The binder covered a patch of strands and adjoining loops on a bacterial DUF1905 domain-containing protein, where exposed hydrophobic side chains lay among charged ones. It was an antibody Fv, numbered here sequentially along each chain. All structures and binding outcomes below were computed predictions, with no affinity measurements behind them.

Target sequence: MNNKTYEFIAEIKKVPDIDGAYIEFPYDIKQEFGKGRVKVSATFNGESYNGSLVNMGLKNEDGSICYIIGIRKDIRQKINKQVGEKIKVTIKERE

Starting Fv: VH: QVQLQQSGAELARPGASVKLSCKATGYDFIAYKYQWVKQRPGQGMEWIGAIALYFGTIRYTQKFKGKATLTADKSSSTAFMQLRSLASEDSAVYYCARAKPPFSKKYRYYWGQGTTLTVSS VL: QAVVTQESALTTSPGETVTLTCRSSTGAFTDRQYINWVQEKPDHLFTGLIGGTSNKAPGVPARFSGSLIGDKAALTITGAQTEDEAIYFCALRYKGQRVFGGGTKLTVL

Structure prediction before any mutation:
């Protein structure tokens, strides 16, 4: 299990065709974790959320897989942020 | 290898409820959307709804709101559909099907084998 | 409210080319409107053939192809075989829902 904490600024983006929003993970999951799906403890502007980094078919500009984490509507409301706005994200691997 | 294994045939009485299952194997279950389709003899295909498991969003055709409830169990990689207040018109074959991930450009449809529901007095 | 229309039945012979069509009441298909084709064989055997209007699913025979022809979506079987006798459904995504056509019964004599 990786003990690193990842901290970055990210834009809240809308999922196509689904009532949902997501954040791009700007690091290579295989290089950082050695696997293709990672359970994480995240914070979004300090608000805690337990989720997963997942492959949903999104590609980076270089063609590599862009992994994402969802950000639920109730969390967006708690931090008073909407799609299109930037937030501070922390991510750490969990059991 | 992708597989969707549906539960076996169901016989039910009017007014009862039934819960149909669709077990996924061979891939990351949470990344996909699961759709449910009803087929009655001579009636063609009716889309019931879909559950986008990772995001927790559910969509129903208006006709099936209140009739069908879609759920899933991540630990067993199984999608479920519950049908309530069964009547003779609910007798049909019910299919689950996996939709592609949200950002994928390639559409690939994997269908379960279907579950026959018979509602008899 | 979208209505998807297909031929109710078509008859062909082994080796012939046959084209099944699919039209939406909402007008001509656009790049954002994806058409899927599904084959139903006896004993409720469903096989996804085409997604994204023209993308063949893995393992689908080369004789199947999908395209747009005018304001219609098309499934073409080049060199039909007797095992292609089936019901073929097209489905369109509309307002977050999936709308099926009535299906085309293809007979191969």
């Amino acid at each position: 299990m990786n003990n690193k904490t990842y901290e970055f600024i990210a834009e809240i983006k809308k999922v196509p065709d689904i009532d949902g929003a997501y954040i791009e993970f700007p690091y290579d999951i295989k290089q950082e974790f050695g696997k293709g799906r990672v359970k994480v403890s995240a914070t979004f502007n300090g608000e805690s959320y337990n989720g997963s980094l997942v492959n949903m078919g999104l590609k980076n500009e270089d063609g590599s897989i862009c992994y994402i984490i969802g950000i639920r509507k109730d969390i967006r409301q708690k931090i008073n942020k909407q799609v299109g706005e930037k937030i501070k994200v922390t991510i750490k691997e969990r059991e | 290898q992708v597989q969707l294994q549906q539960s076996g045939a169901e016989l039910a009485r009017p007014g009862a409820s039934v819960k149909l299952s669709c077990k996924a194997t061979g891939y990351d279950f949470i990344a996909y959307k699961y759709q449910w389709v009803k087929q009655r003899p001579g009636q063609g295909m009716e889309w019931i709804g879909a559950i986008a498991l990772y995001f927790g969003t559910i969509r129903y055709t208006q006709k099936f709101k209140g009739k069908a409830t879609l759920t899933a169990d991540k630990s067993s990689s199984t999608a479920f559909m519950q049908l309530r207040s069964l009547a003779s018109e609910d007798s049909a074959v019910y299919y689950c099907a996996r939709a592609k991930p949200p950002f994928s450009k390639k559409y690939r449809y994997y269908w379960g084998q279907g579950t026959t529901l018979t509602v008899s007095s | 409210q979208a209505v998807v229309t297909q031929e109710s039945a078509l008859t062909t012979s082994p080796g012939e080319t046959v084209t099944l069509t699919c039209r939406s009441s909402t007008g001509a298909f656009t790049d954002r409107q994806y058409i899927n084709w599904v084959q139903e064989k006896p004993d409720h055997l469903f096989t996804g053939l085409i997604g994204g209007t023209s993308n063949k699913a893995p393992g689908v025979p080369a004789r199947f192809s999908g395209s747009l022809i005018g304001d219609k979506a098309a499934l073409t079987i080049t060199g039909a075989q007797t095992e292609d006798e089936a019901i073929y459904f097209c489905a369109l995504r509309y307002k977050g829902q999936r709308v099926f056509g009535g299906g085309t019964k293809l007979t191969v004599l």

The patch included the target's Val15–Asp19 loop, strand residues such as Tyr22, Val54 and Gly70, and Arg37 and Met56 on other loops. Each candidate was made from, and compared with, the incumbent, the best design so far.

## Candidate 1

The mutations were heavy-chain Thr57→Lys/Phe103→Trp. Thr57, in CDR-H2, had rested against target Ile18 and Asp19. Phe103, in CDR-H3, had contacted target Pro16, Tyr22 and Met56–Leu58, with a backbone hydrogen bond to Met56.

The variant's predicted affinity was roughly maintained, and the incumbent stayed. Both replacements kept those contacts. Trp103 also reached target Val15 and Lys57 hydrogen-bonded to the Asp19 backbone, but light-chain Arg93 lost its salt bridge to target Asp17. Gains and losses may have cancelled.

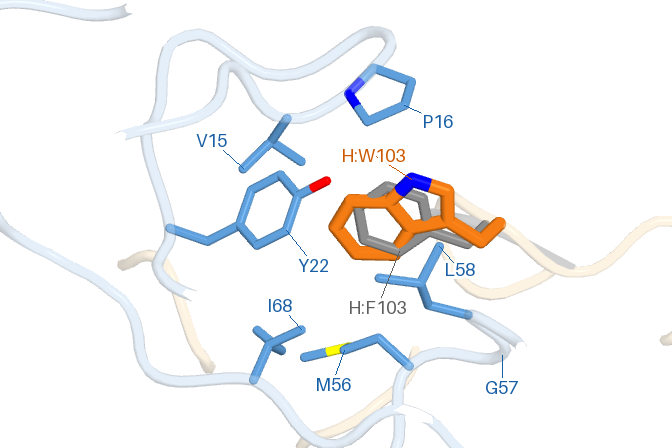
Heavy-chain Phe103→Trp near Pro16, Tyr22 and Met56, with the old side chain gray, the new one orange and target residues blue. The close-ups each come from a single predicted structure, whose polar contacts are dashed; some don't hold up in repeat predictions, and the text doesn't count them.

## Candidate 2

Heavy-chain Ile30→Thr/Phe103→Leu changed the CDR-H1 residue lying against target Arg37 and removed the ring beside target Tyr22 and Met56.

According to the model, the pair likely diminished binding greatly. No reliable complex emerged. Both mutations reduced hydrophobic surface, but their effects could not be separated.

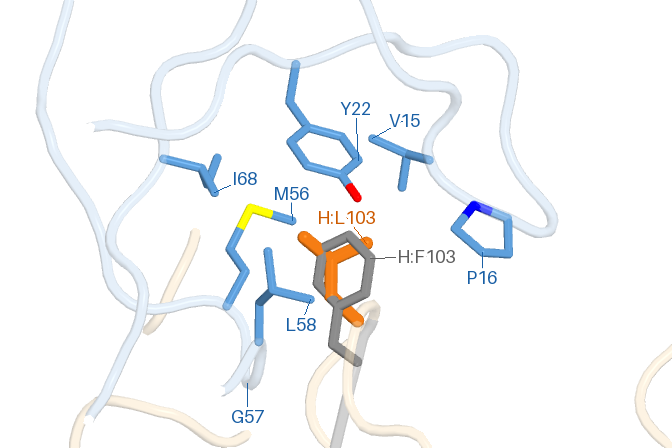
Heavy-chain Phe103→Leu near target Pro16, Tyr22, Met56 and Leu58.

## Candidate 3

Heavy-chain Phe55→Thr replaced the CDR-H2 ring that had nestled against target Val15 and Ile18.

Versus the incumbent, it was predicted to bind far worse, and the model could not place it with confidence. A short, polar threonine probably could not cover those aliphatic side chains as phenylalanine had.

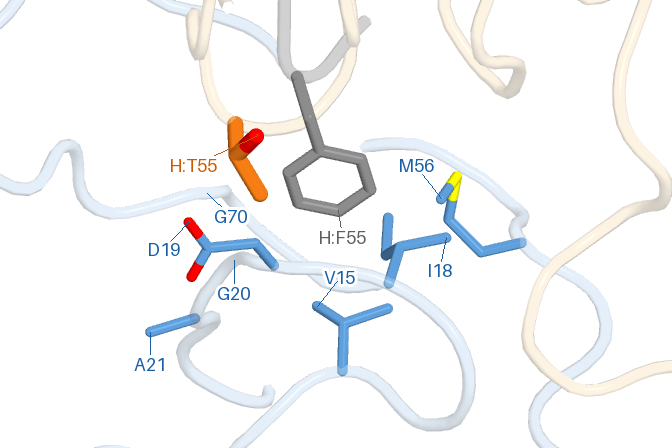
Heavy-chain Phe55→Thr near target Val15, Ile18 and Met56.

## Candidate 4

Heavy-chain Tyr54→Ser removed a CDR-H2 tyrosine that had hydrogen-bonded to the backbone of target Ser52 and Gly70 while lying against Val54, Met56 and Ile69.

Its computed binding was judged worse than the incumbent's. Ser54 only grazed the target and made neither hydrogen bond. Heavy-chain Ile30 gained contact with target Val54, and Phe55 with Met56 and Ile68, apparently without compensating. Serine kept a hydroxyl but presumably lacked the reach to use it.

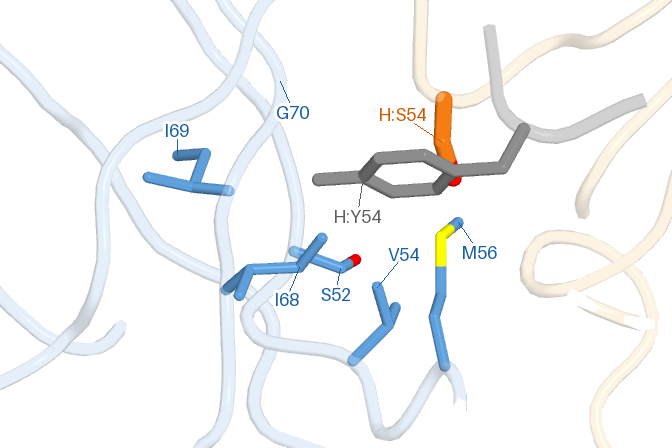
Heavy-chain Tyr54→Ser near target Ser52, Val54, Met56 and Gly70.

## Candidate 5

In heavy-chain Phe55→Ser/Arg59→Glu, the ring on target Val15 and Ile18 went, and an arginine that had only brushed target Asp17 reversed its charge.

This was a much weaker predicted hit than the incumbent, with no dependable binding geometry. Losing the ring may have sufficed, as in candidate 3, though glutamate near an acidic loop could have added repulsion.

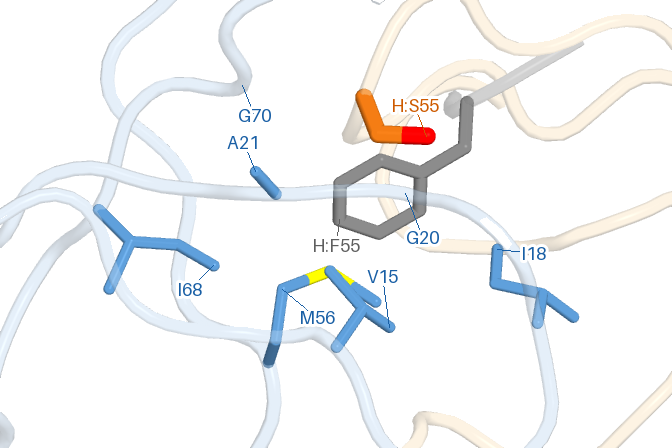
Heavy-chain Phe55→Ser near target Val15, Ile18 and Ile68.

## Candidate 6

Heavy-chain Pro101→Val/Phe103→His altered two CDR-H3 residues that had touched target Met56, the phenylalanine also meeting Pro16 and Tyr22.

The variant's predicted affinity decreased sharply, and its placement was uncertain. Histidine may have been too polar for this hydrophobic surface, but neither mutation was tested alone.

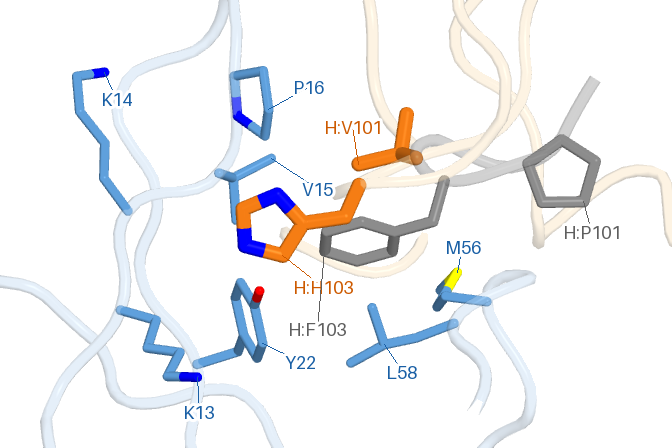
Heavy-chain Pro101→Val/Phe103→His near target Val15, Pro16, Tyr22 and Met56.

## Candidate 7

Heavy-chain Asp28→Gln/Ile30→Leu changed the CDR-H1 residues facing target Arg37. Asp28 had made only glancing contact, while Ile30 had pressed against it.

The model indicated that binding was likely much diminished and gave no trustworthy arrangement. Losing the negative charge near the arginine, changing the isoleucine's branching, or both could have been responsible.

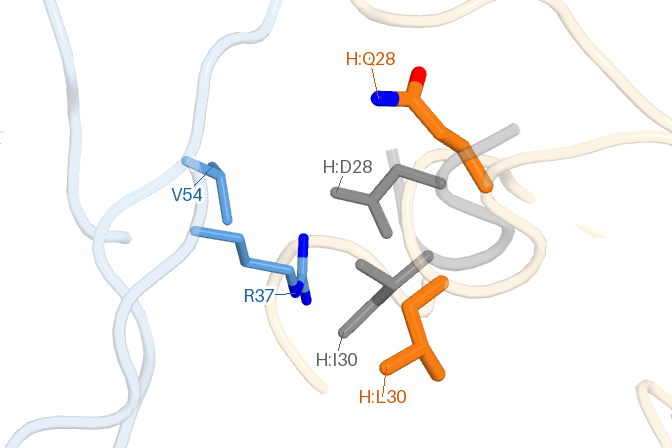
Heavy-chain Asp28→Gln/Ile30→Leu near target Arg37 and Val54.

## Candidate 8

Heavy-chain Ile30→Gly removed the side chain lying against target Arg37.

It was expected to bind far worse than the incumbent, and no convincing complex formed in the model. This single mutation showed that the position mattered. Isoleucine may have supported the arginine's aliphatic stem or held CDR-H1 in shape.

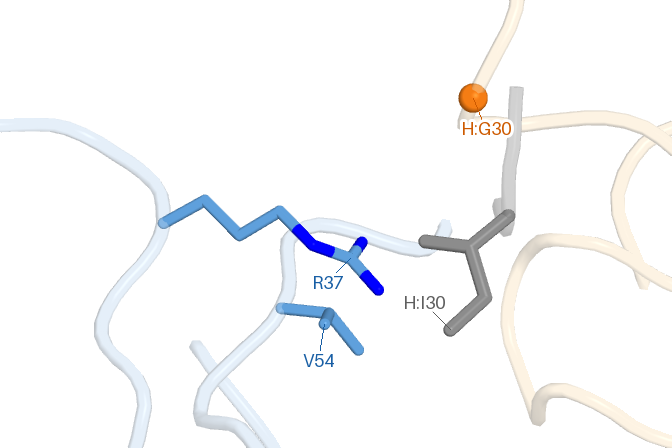
Heavy-chain Ile30→Gly near target Arg37 and Val54.

## Candidate 9

Heavy-chain Tyr54→Asn/Pro101→Thr replaced the tyrosine bonded to the backbone of target Ser52 and Gly70, along with a proline touching target Met56.

Its modelled binding was judged far worse than the incumbent's, with no credible docked position. Asparagine, like serine, was probably too short to stand in for tyrosine. The threonine's share remained unknown.

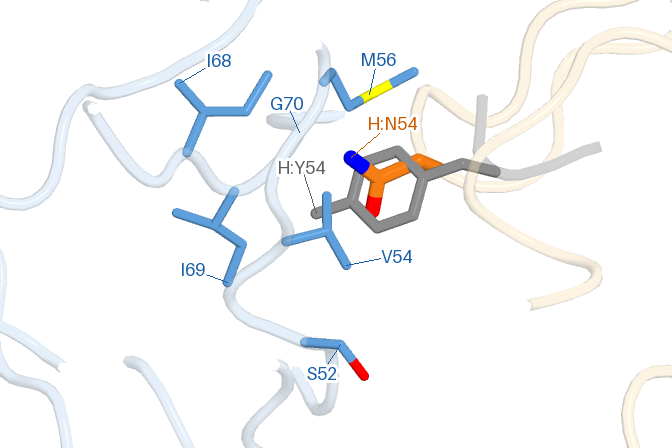
Heavy-chain Tyr54→Asn near target Ser52, Val54, Met56 and Gly70.

## Candidate 10

Heavy-chain Ala52→Trp/Phe55→Asp changed two residues that had sat against target Ile18, with Phe55 also covering Val15.

The pair made a far weaker predicted hit, and the model did not settle on a complex. Tryptophan may have crowded a space suited to alanine, while aspartate would have brought charge to a hydrophobic surface.

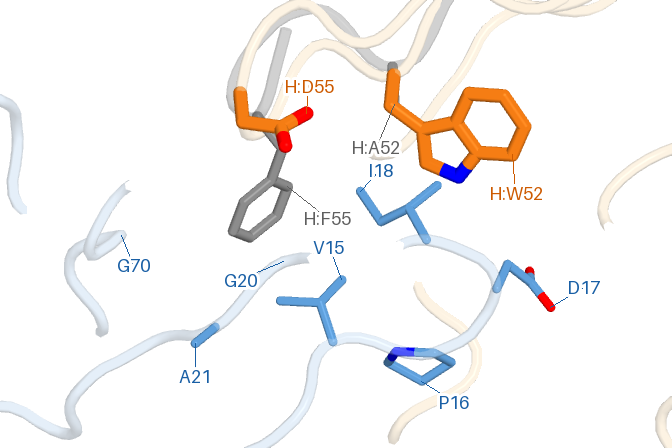
Heavy-chain Ala52→Trp/Phe55→Asp near target Val15, Asp17 and Ile18.

## Candidate 11

This candidate combined heavy-chain Thr57→Asp with light-chain Gly96→Tyr. Thr57 had touched target Ile18 and Asp19, whereas Gly96, in CDR-L3, had made no lasting target contact.

The variant's predicted affinity increased, and it became the incumbent, carrying both mutations forward. Tyr96 lay against target Asp17 and Ile18. Asp57 kept threonine's contacts and hydrogen-bonded to the Asp19 backbone, despite the nearby like charge. Heavy-chain Arg59 gained a salt bridge to Asp19, perhaps offsetting that repulsion, and Phe55 reached target Met56. Fuller coverage of the loop plausibly helped, though neither mutation could be credited alone.

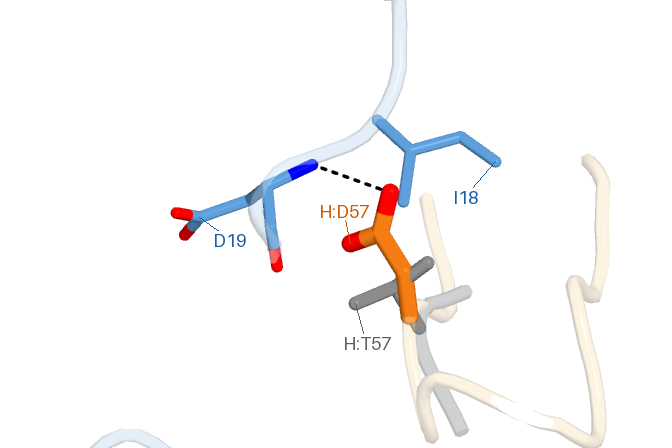
Heavy-chain Thr57→Asp near target Ile18 and Asp19.

## Candidate 12

Heavy-chain Tyr54→Ile/Phe55→Trp replaced the adjacent CDR-H2 aromatics. Tyr54 had bonded to the backbone of target Ser52 and Gly70, and Phe55 had contacted target Val15, Ile18 and Met56.

By the model's account, this likely weakened binding severely, and the Fv's position was unresolved. Hydrophobicity alone seemed insufficient: isoleucine had no hydroxyl, and tryptophan may have been too bulky.

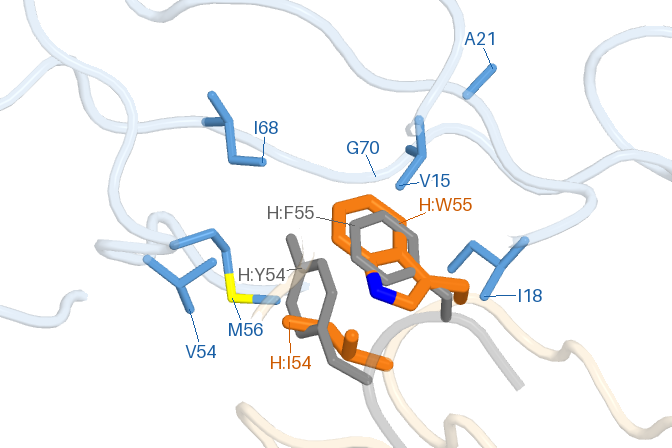
Heavy-chain Tyr54→Ile/Phe55→Trp near target Val15, Ile18, Met56 and Gly70.

## Candidate 13

Heavy-chain Pro101→Ile replaced the CDR-H3 proline that had leaned on target Met56.

It was predicted to bind far better and became the incumbent. Ile101 itself only skimmed target Val15, Pro16 and Ile18. Heavy-chain Pro102 shifted from target Val15 and Met56 to Asp17, Phe103 gained Val15, Phe55 gained Gly70, and Ala31 lost Met56.

These contacts did not readily explain so large a gain. Removing proline's constraint may have let CDR-H3 settle better. Valine and threonine here had fared poorly, but on an earlier incumbent and alongside other mutations, so whether isoleucine specifically was needed remained open.

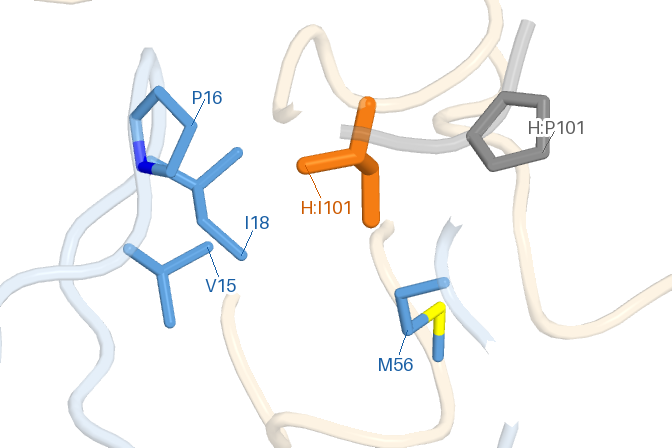
Heavy-chain Pro101→Ile near target Val15, Pro16, Ile18 and Met56.

## Candidate 14

Heavy-chain Phe103→Leu, this time alone, replaced a ring now touching target Val15, Pro16, Tyr22, Met56 and Ile68.

Its predicted binding was judged worse than the incumbent's. Leu103 kept Tyr22 and Met56 and reached Leu58, but lost the rest. Heavy-chain Asp28 lost its salt bridge to target Arg37, and Tyr107 its hydrogen bond to Asp17, while smaller packing contacts shifted around Met56 and Ile68. A broad aromatic face probably spanned this surface better than leucine.

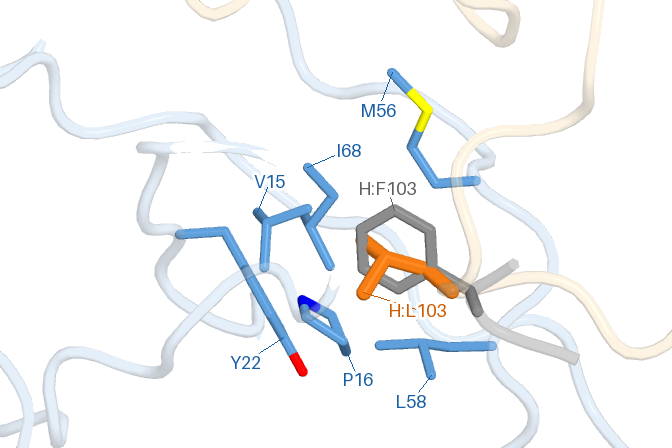
Heavy-chain Phe103→Leu near target Val15, Pro16, Tyr22 and Met56.

## Candidate 15

Heavy-chain Pro102→Gln replaced the proline resting on target Pro16 and Asp17.

The variant was a far weaker predicted hit than the incumbent. Gln102 left those residues and only brushed target Met56 and Gly57. Light-chain Tyr96 lost contact with target Asp19, although heavy-chain Ile101 gained Met56 and light-chain Arg93 packed against Asp17. This proline probably both fitted the target loop and shaped CDR-H3.

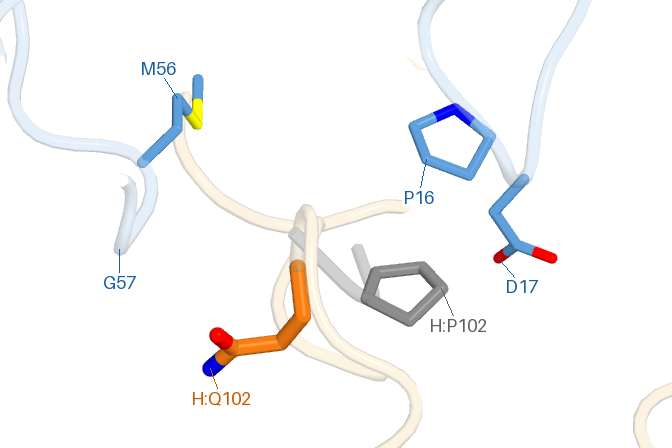
Heavy-chain Pro102→Gln near target Pro16, Asp17, Met56 and Gly57.

## The resulting design

Candidate 13 was the overall best, carrying heavy-chain Thr57→Asp/Pro101→Ile and light-chain Gly96→Tyr. It was predicted to bind far better than the starting Fv, with a confidently modelled interface.

Final Fv: VH: QVQLQQSGAELARPGASVKLSCKATGYDFIAYKYQWVKQRPGQGMEWIGAIALYFGDIRYTQKFKGKATLTADKSSSTAFMQLRSLASEDSAVYYCARAKIPFSKKYRYYWGQGTTLTVSS VL: QAVVTQESALTTSPGETVTLTCRSSTGAFTDRQYINWVQEKPDHLFTGLIGGTSNKAPGVPARFSGSLIGDKAALTITGAQTEDEAIYFCALRYKYQRVFGGGTKLTVL

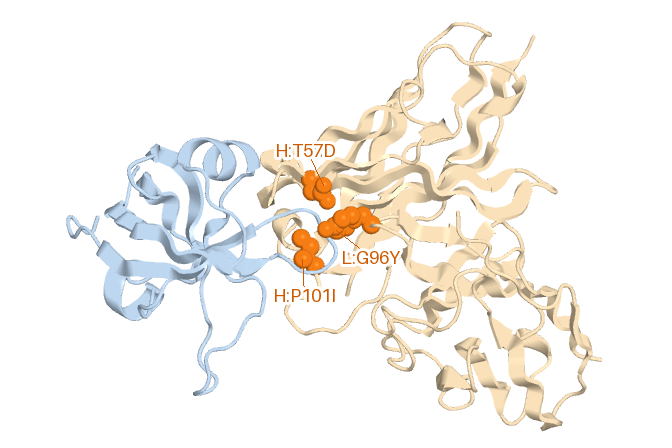
The whole final complex, with the target pale blue, the binder pale orange and side chains differing from the start as orange spheres.

The predictions favored aromatic cover over the target's hydrophobic patch: heavy-chain Tyr54 reaching the Ser52 and Gly70 backbone, Phe55 on Val15 and Ile18, and Phe103, or possibly tryptophan, across Pro16, Tyr22 and Met56. They also favored heavy-chain Ile30 against target Arg37, proline at 102, and isoleucine over proline at 101.

The target's acidic loop appeared to suit basic and hydrogen-bonding partners. In the final model, Asp17 formed salt bridges with heavy-chain Lys33 and light-chain Arg93 and Arg98, and hydrogen bonds with heavy-chain Tyr107 and light-chain Tyr34, while Asp19 paired with heavy-chain Arg59. Light-chain Tyr96 and heavy-chain Asp57 were favored together along this loop.

The clearest changes to avoid, all in the heavy chain, were small polar residues at 54 or 55, glycine at 30, glutamine at 102 and leucine at 103. Added bulk at 52 or 55 and loss of charge at 28 were suspect too, though tested only alongside other mutations.